Reshaping a minibinder for an SbtR-like regulator domain

A lone tyrosine is the only aromatic residue in this mostly helical site, which otherwise mixes leucines and small side chains with arginines and acids. The target is a transcriptional regulator SbtR-like C-terminal domain-containing protein from Streptomyces, and the binder is a helical minibinder of 92 residues. All structures and binding effects here are computed, not measured.

Target sequence: MSDADPGEAFHRYVLELFDALARDRLLTERLADAASPAAASVLETLADAMESARAAGELREDATQQDLRVLLCGVALQLGRFGERDPATWRRYGEMVLAAFRR

Starting binder: DLLERLEEIRREYFEKVEEMFEEIREEGGDEEDEEVQELEEKFNELKDDQLILFVAAISGEPDEEVEEFIDELAEEMEELAEEVEEELEELE

Predicted structure:
Amino acid sequence: MSDADPGEAFHRYVLELFDALARDRLLTERLADAASPAAASVLETLADAMESARAAGELREDATQQDLRVLLCGVALQLGRFGERDPATWRRYGEMVLAAFRR
Amino acid sequence: DLLERLEEIRREYFEKVEEMFEEIREEGGDEEDEEVQELEEKFNELKDDQLILFVAAISGEPDEEVEEFIDELAEEMEELAEEVEEELEELE
Repeated sequence: MSDADPGEAFHRYVLELFDALARDRLLTERLADAASPAAASVLETLADAMESARAAGELREDATQQDLRVLLCGVALQLGRFGERDPATWRRYGEMVLAAFRR
Repeated sequence: DLLERLEEIRREYFEKVEEMFEEIREEGGDEEDEEVQELEEKFNELKDDQLILFVAAISGEPDEEVEEFIDELAEEMEELAEEVEEELEELE
């Protein structure tokens, strides 16, 4: 039995990830490491959730996995460089990433 | 809650091990020590495991399987913490 709303699930995954990144510098560093197999696996899991939401008509039809990678990793990398630790700021940017995928 | 368990492991083990490595680097300075390098590589592997388990926990994978891997993570981190503490004590 899958989640009742794939779009809601995708949104929750992204926001929960950003909340965790705000609290844990070590997680942010591992996610930002382009050579990390763990980072690739995490992005694949999120991309699968994105594809389910798109197939259900909950996201823009032209969204791609590369869009997700560029927006999500780009935002996380830059916030990490700034030393940003405010959870509200991380959540705000997580919501902006999600808005980019909205129909 | 699996996310609470992961947060406890992060605070109890991951933060403490990182602090110990910082002390080792400050006191030793020079790192041609093969044992310390192997411990750092293990730490990086466990940090990767933490990230994977975090995403598995939020994605709704079966709780029993994820809980088992989280228990393994805690055991491996406890062993690593003991080994790193021994290296730090040798530097005194």

At the start, the binder's second helix supplies nearly all the contacts. Its Leu51 sits among target Leu27, Arg30, Leu31, Ala38 and Val42, its Asp48 forms a salt bridge with Arg30, and its Ser59 meets the tyrosine, Tyr13. Every mutation is in the binder. Each design is built on and compared with the running best, initially the starting binder.

Problem: Judge the p.Arg10Glu + p.Ser59Phe variant: does predicted binding to the target drop?

Solution: Yes, it drops, and the binder cannot be placed reliably. Arg10 had rested against target Asp24, which a glutamate might repel. A bulky phenylalanine might disturb the backbone hydrogen bond between Ser59 and target Tyr13. Either could be responsible.

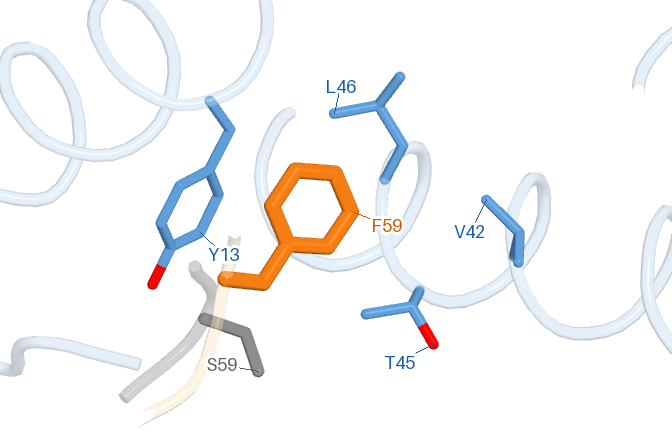
The p.Ser59Phe mutation near target Tyr13, Val42, Thr45 and Leu46, with the old side chain gray, the new one orange and target residues blue. Dashes in these pictures mark polar contacts in a single prediction; the text follows the consensus of the predictions, so the two can differ.

Problem: Is the p.Ile52Val + p.Phe54Val variant predicted to be worse at binding the target than the running best?

Solution: No, it is better, and it becomes the running best. Val52 keeps the isoleucine's contact with target Ala38. Phe54 had covered target Glu16, Leu17 and Ala20, whereas Val54 only grazes Ala20 and Leu27, and binder Ile58 now reaches Leu17. Smaller side chains may let the helix settle more comfortably, though their separate effects are unknown.

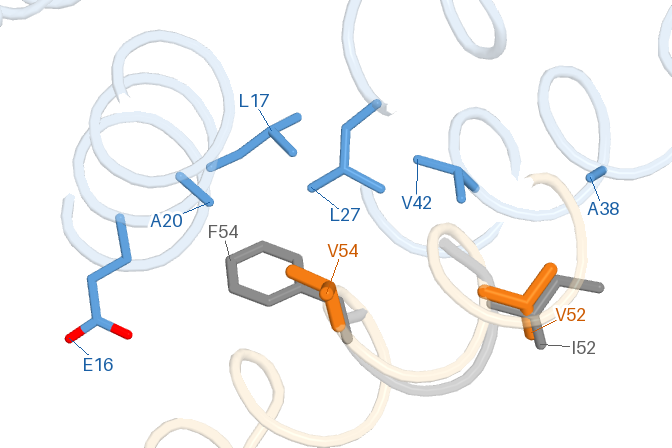
The p.Ile52Val + p.Phe54Val mutations with target Glu16, Leu17, Ala20, Leu27 and Ala38.

Problem: Rate p.Lys47Pro + p.Ser59Lys as a modification to the binder's predicted binding.

Solution: Very harmful, most likely, and no dependable binding arrangement emerges. Lys47 had lain against target Leu26 and Arg30, and a proline there probably distorts the main binding helix. Lys59 also brings a long, charged chain to the serine's place beside target Tyr13.

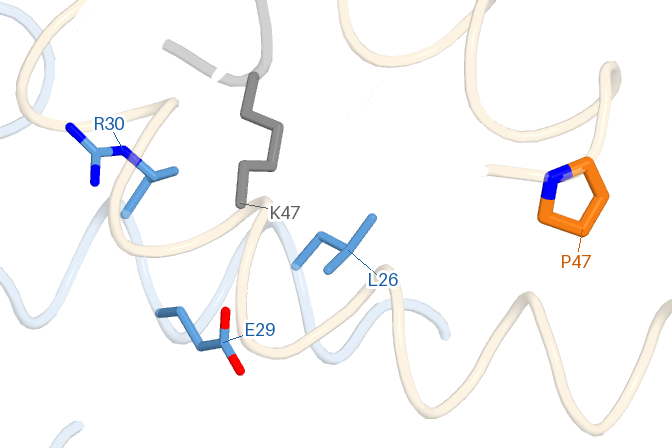
The p.Lys47Pro mutation, laid onto the earlier design's pose, near target Leu26, Glu29 and Arg30.

Problem: True or false: p.Gln50Arg is predicted to make the binder a weaker binder of the target.

Solution: False, it becomes stronger in the model, and the mutation is kept. Like the glutamine, Arg50 leans on target Leu27, but it adds a salt bridge to Asp24. Arginine seems well suited here, with a hydrocarbon stem for the leucine and a positive tip for the acid. Binder Lys47 also pairs with target Glu29.

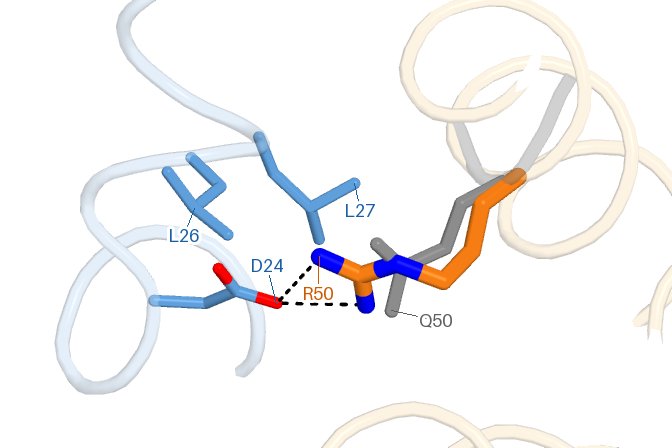
The p.Gln50Arg mutation with target Asp24, Leu26 and Leu27.

Problem: Would ordering p.Asn44Ile + p.Ile58Arg be expected to give me a better binder than I have now?

Solution: No, a roughly equivalent one, so the running best stays. Arg58 forms salt bridges with target Glu16 and Asp19 but approaches the like charge of Arg23. It gives up the isoleucine's contacts with Tyr13 and Leu17 and its backbone hydrogen bond to Arg12. Binder Ser59 loses its own hydrogen bond, and Ile44 has less contact with target Arg30 than Asn44 did. Gains and losses appear to cancel.

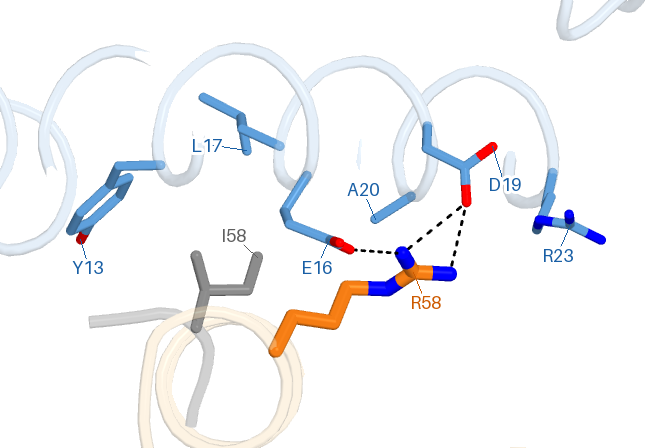
The p.Ile58Arg mutation with target Tyr13, Glu16, Leu17, Asp19 and Arg23.

Problem: Judge the p.Glu18Asp + p.Lys47Thr variant: does predicted binding drop?

Solution: No, it climbs, and both mutations carry forward. Glu18 had only brushed target Arg25 and Leu26, while the shorter Asp18 forms a salt bridge with the first and rests on the second. Thr47 loses the lysine's bridge to target Glu29 but stays against Leu26 and Arg30, and binder Phe43 now meets Leu26 too. A closer fit around that leucine may explain the pair's gain.

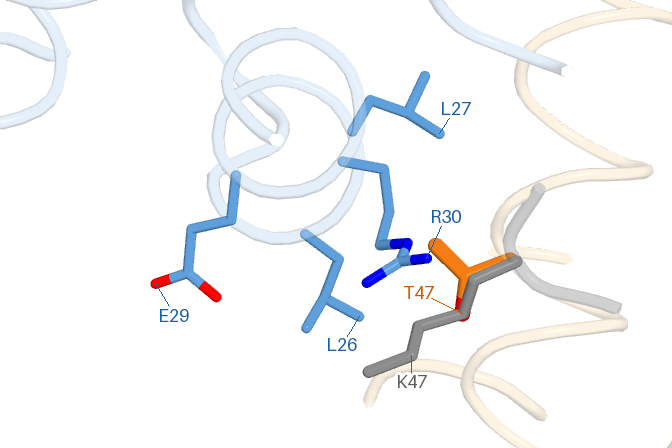
The p.Lys47Thr mutation with target Leu26, Leu27, Glu29 and Arg30.

Problem: Is the p.Ser59Tyr variant predicted to bind worse than the running best?

Solution: Yes, it is worse. The new ring touches target Tyr13, Thr45 and Leu46, but the serine's backbone hydrogen bond to Tyr13 disappears, and binder Val55 loses Thr45. The ring may be too large for this spot, so its wider reach does not pay.

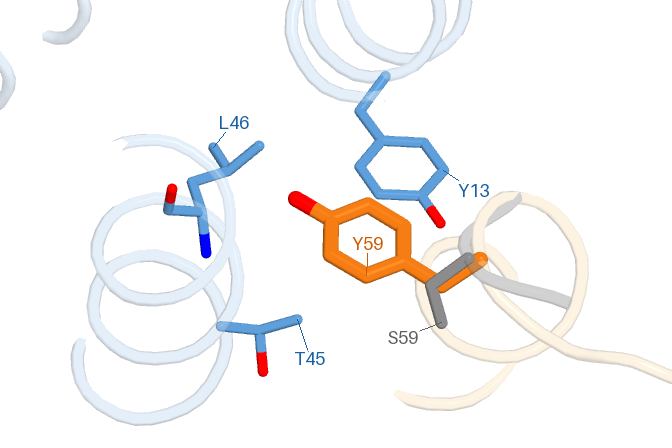
The p.Ser59Tyr mutation with target Tyr13, Thr45 and Leu46.

Problem: Rate p.Asp1Ser + p.Val54Thr + p.Ser59Val + p.Glu76Gln as a modification to predicted binding.

Solution: Beneficial, most likely, and all four enter the running best. Val59 keeps the backbone hydrogen bond and contact with target Tyr13 while adding Thr45. Thr54 settles against target Leu27, which the valine had only skimmed. Positions 1 and 76 make no lasting target contact. The two compact, branched interface residues are the likelier source of the gain, but neither is tested alone.

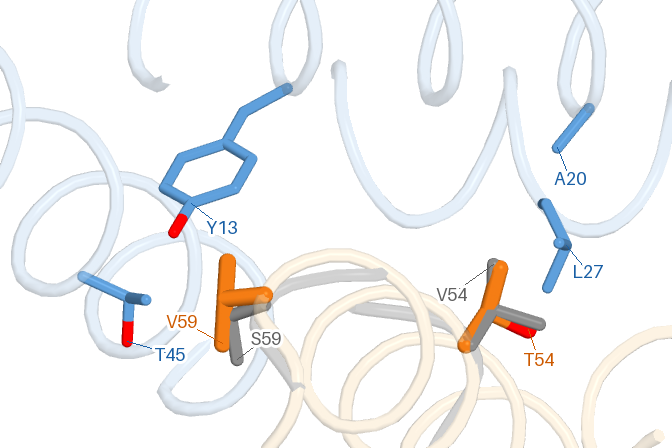
The p.Val54Thr + p.Ser59Val mutations with target Tyr13, Ala20, Leu27 and Thr45.

Problem: True or false: p.Phe14Asn weakens the binder's predicted hold on the target.

Solution: True, it becomes weaker. Phe14, on the first helix, lies against target Leu26, which the asparagine scarcely reaches. A small polar group is probably a poor replacement for the ring's hydrophobic cover.

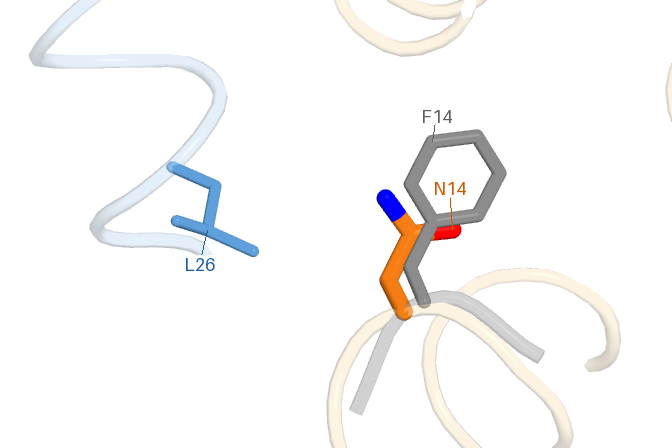
The p.Phe14Asn mutation beside target Leu26.

Problem: Would ordering p.Asp18Asn + p.Asn44Glu + p.Thr54Val + p.Ile58Trp be expected to give me a better binder?

Solution: No, a much worse one. Glu44 gains a salt bridge to target Arg30, but neutral Asn18 loses the one to Arg25, and Val54 loses Leu27. Trp58 lies over target Glu16, Leu17 and Ala20, abandoning Tyr13 and the hydrogen bond to Arg12. Binder Leu51 also parts from target Arg30 and Leu31, which suggests that the whole helix sits less well.

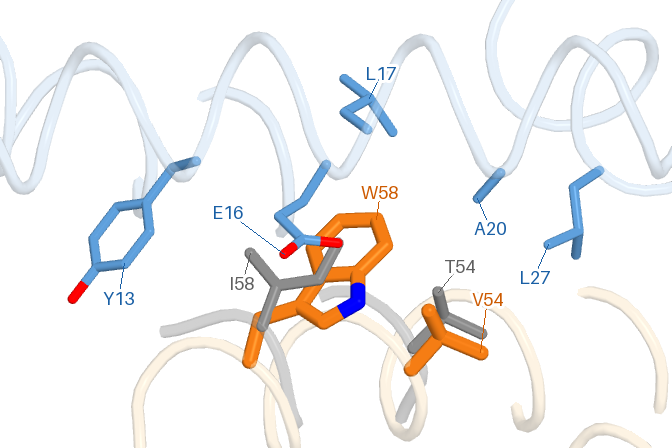
The p.Thr54Val + p.Ile58Trp mutations with target Tyr13, Glu16, Leu17, Ala20 and Leu27.

Problem: Judge the p.Arg10Gln + p.Asp18Leu + p.Asp48Lys + p.Leu51Phe variant: does predicted binding drop?

Solution: Yes, it drops steeply, leaving no trustworthy placement. The aspartates that paired with target Arg25 and Arg30 are gone, and Lys48 would set a positive charge by Arg30. Phe51 may overfill the leucine's pocket, and Gln10 removes the charge beside target Asp24. The blame cannot be divided.

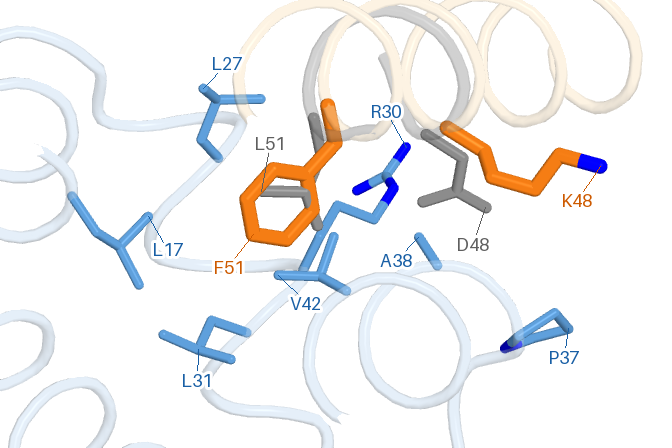
The p.Asp48Lys + p.Leu51Phe mutations with target Leu27, Arg30, Leu31, Ala38 and Val42.

Problem: Is the p.Phe21Leu + p.Glu92Asn variant predicted to bind worse than the running best?

Solution: No, it is about equivalent, and it is not adopted. Neither position makes steady contact with the target before or after, which fits the lack of effect.

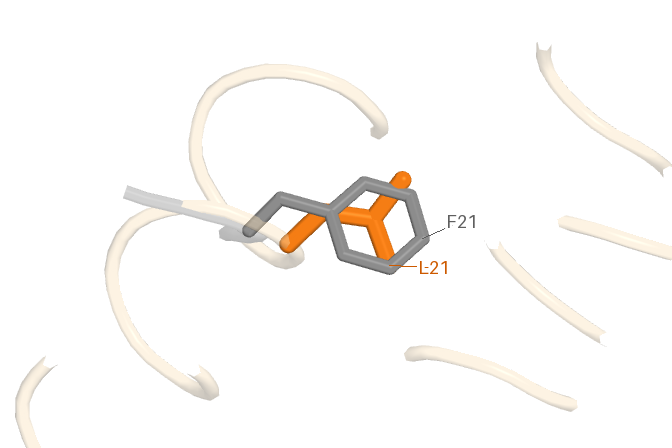
The p.Phe21Leu mutation, with no target residue close enough to be drawn.

Problem: Rate p.Ile9Leu + p.Arg10Gly + p.Phe14Asn + p.Phe43His as a modification to predicted binding.

Solution: Harmful, most likely. Asn14 still touches target Leu26 and adds a hydrogen bond to Asp24, but Gly10 hardly reaches Asp24 and His43 loosens its contact with Leu26. Binder Asp18 also loses Leu26, and Leu51 loses target Ala38, while position 9 stays off the interface. One hydrogen bond apparently cannot replace that packing.

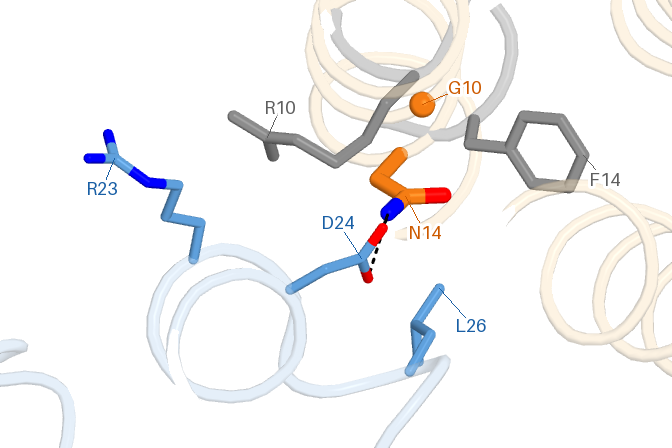
The p.Arg10Gly + p.Phe14Asn mutations with target Arg23, Asp24 and Leu26.

Problem: True or false: p.Asp18Asn + p.Phe43Tyr + p.Asn44His + p.Asp48Thr is predicted to make the binder weaker.

Solution: True, it becomes far weaker. Asn18 and Thr48 forfeit the salt bridges to target Arg25 and Arg30. Tyr43 and His44 only skim target Leu26 and Arg30, respectively, and binder Leu51 and Val52 both lose Ala38. Removing both acids is a plausible cause, though the packing suffers too.

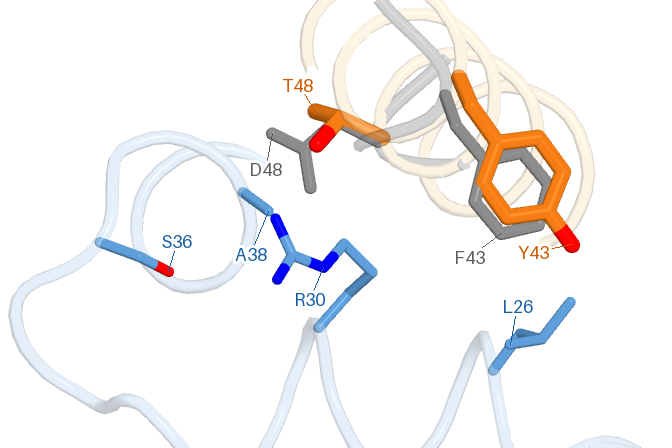
The p.Phe43Tyr + p.Asp48Thr mutations with target Leu26, Arg30, Ser36 and Ala38.

Problem: Would ordering p.Arg50Tyr be expected to give me a better binder than I have now?

Solution: No, a far worse binder. Tyr50 still lies against target Leu27 and hydrogen bonds to Asp24, but the salt bridge is gone, and binder Asn44 loses target Arg30. Since neutral glutamine also trails arginine here, the positive charge probably matters.

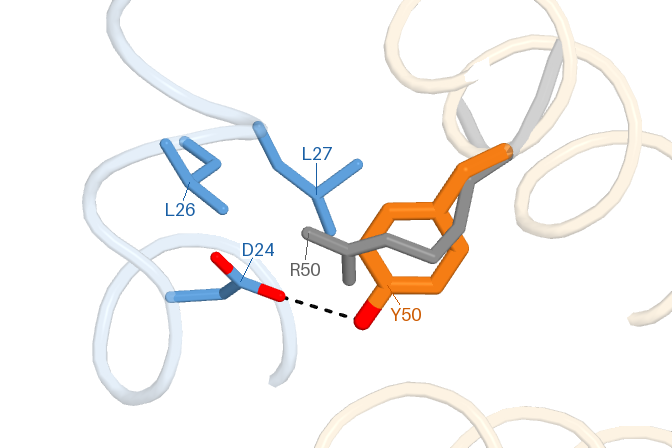
The p.Arg50Tyr mutation with target Asp24, Leu26 and Leu27.

Problem: Judge the p.Val59Phe variant: does predicted binding drop?

Solution: Yes, it drops. Phe59 retains the valine's backbone hydrogen bond to target Tyr13 and its contacts with Tyr13 and Thr45. It even adds Leu46, while binder Glu61 reaches target Met1. These contacts do not explain the loss, but the result echoes p.Ser59Tyr and suggests that a ring is too bulky here.

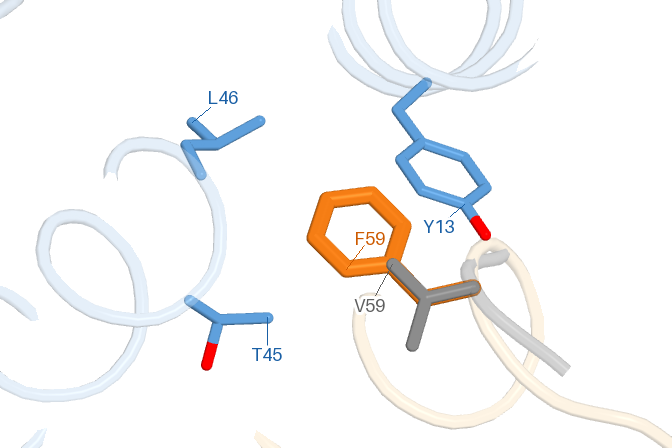
The p.Val59Phe mutation with target Tyr13, Thr45 and Leu46.

Problem: Is the p.Asp18Ile + p.Thr47Phe + p.Arg50Val + p.Leu51Tyr variant predicted to bind worse than the running best?

Solution: Yes, much worse, and the model finds no convincing way to seat it. Ile18 and Val50 cannot form the salt bridges to target Arg25 and Asp24. Phe47 and Tyr51 may also crowd the surface around target Leu26, Leu27 and Arg30, where threonine and leucine had fitted.

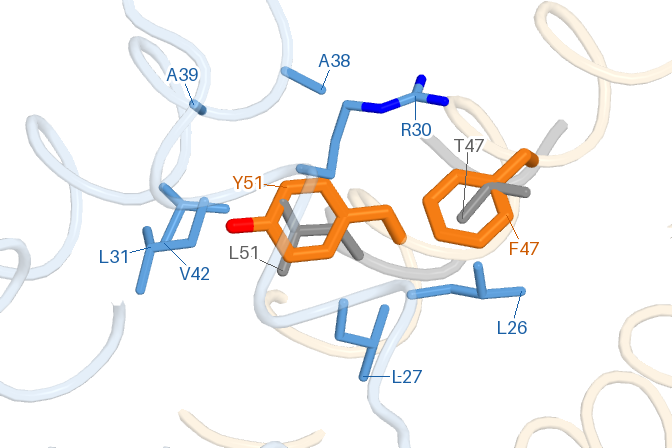
The p.Thr47Phe + p.Leu51Tyr mutations with target Leu26, Leu27, Arg30, Leu31, Ala38 and Val42.

Problem: Rate p.Arg10Gly + p.Phe14Asn as a modification to predicted binding.

Solution: Harmful, most likely. Again Gly10 nearly loses target Asp24, while Asn14 hydrogen bonds to it and touches Leu26. Binder Glu7 and Asp48 gain polar links to target Arg23 and Ser36, but Asp18 loses Leu26 and Leu51 loses Ala38. This pair therefore lowers predicted binding even without the mutations at positions 9 and 43.

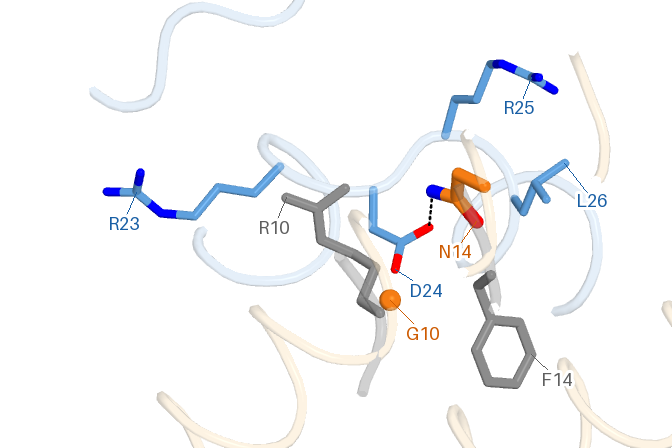
The p.Arg10Gly + p.Phe14Asn mutations with target Arg23, Asp24, Arg25 and Leu26.

The overall best design carries p.Asp1Ser + p.Glu18Asp + p.Lys47Thr + p.Gln50Arg + p.Ile52Val + p.Phe54Thr + p.Ser59Val + p.Glu76Gln. It is predicted to bind far better than the start, with a confidently modelled interface.

Final binder: SLLERLEEIRREYFEKVDEMFEEIREEGGDEEDEEVQELEEKFNELTDDRLVLTVAAIVGEPDEEVEEFIDELAEQMEELAEEVEEELEELE

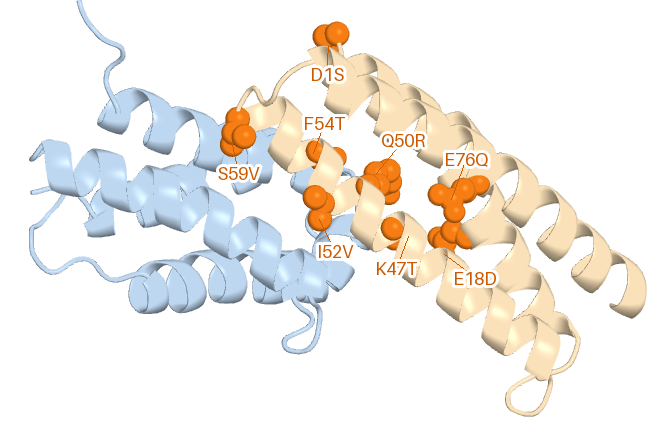
The whole final complex, with the target pale blue, the binder pale orange and side chains that differ from the start as orange spheres.

The predictions favor a second helix lined with modest side chains: Leu51 in the pocket formed by target Leu27, Arg30, Leu31, Ala38 and Val42, flanked by Val52, Thr54 and Val55, with Ile58 and Val59 against target Tyr13. They favor hydrophobic cover for target Leu26, supplied by Phe14 with Phe43 and Thr47. Around this core they favor matched charges, above all Arg50 for target Asp24, along with Asp18 for Arg25 and Asp48 for Arg30.

They disfavor aromatic rings at binder positions 50 and 59 and a small polar residue at 14. On evidence from combined mutations only, they also argue against rings at 51, 54 and 58, proline at 47, and removing the charges at 10, 18 and 48.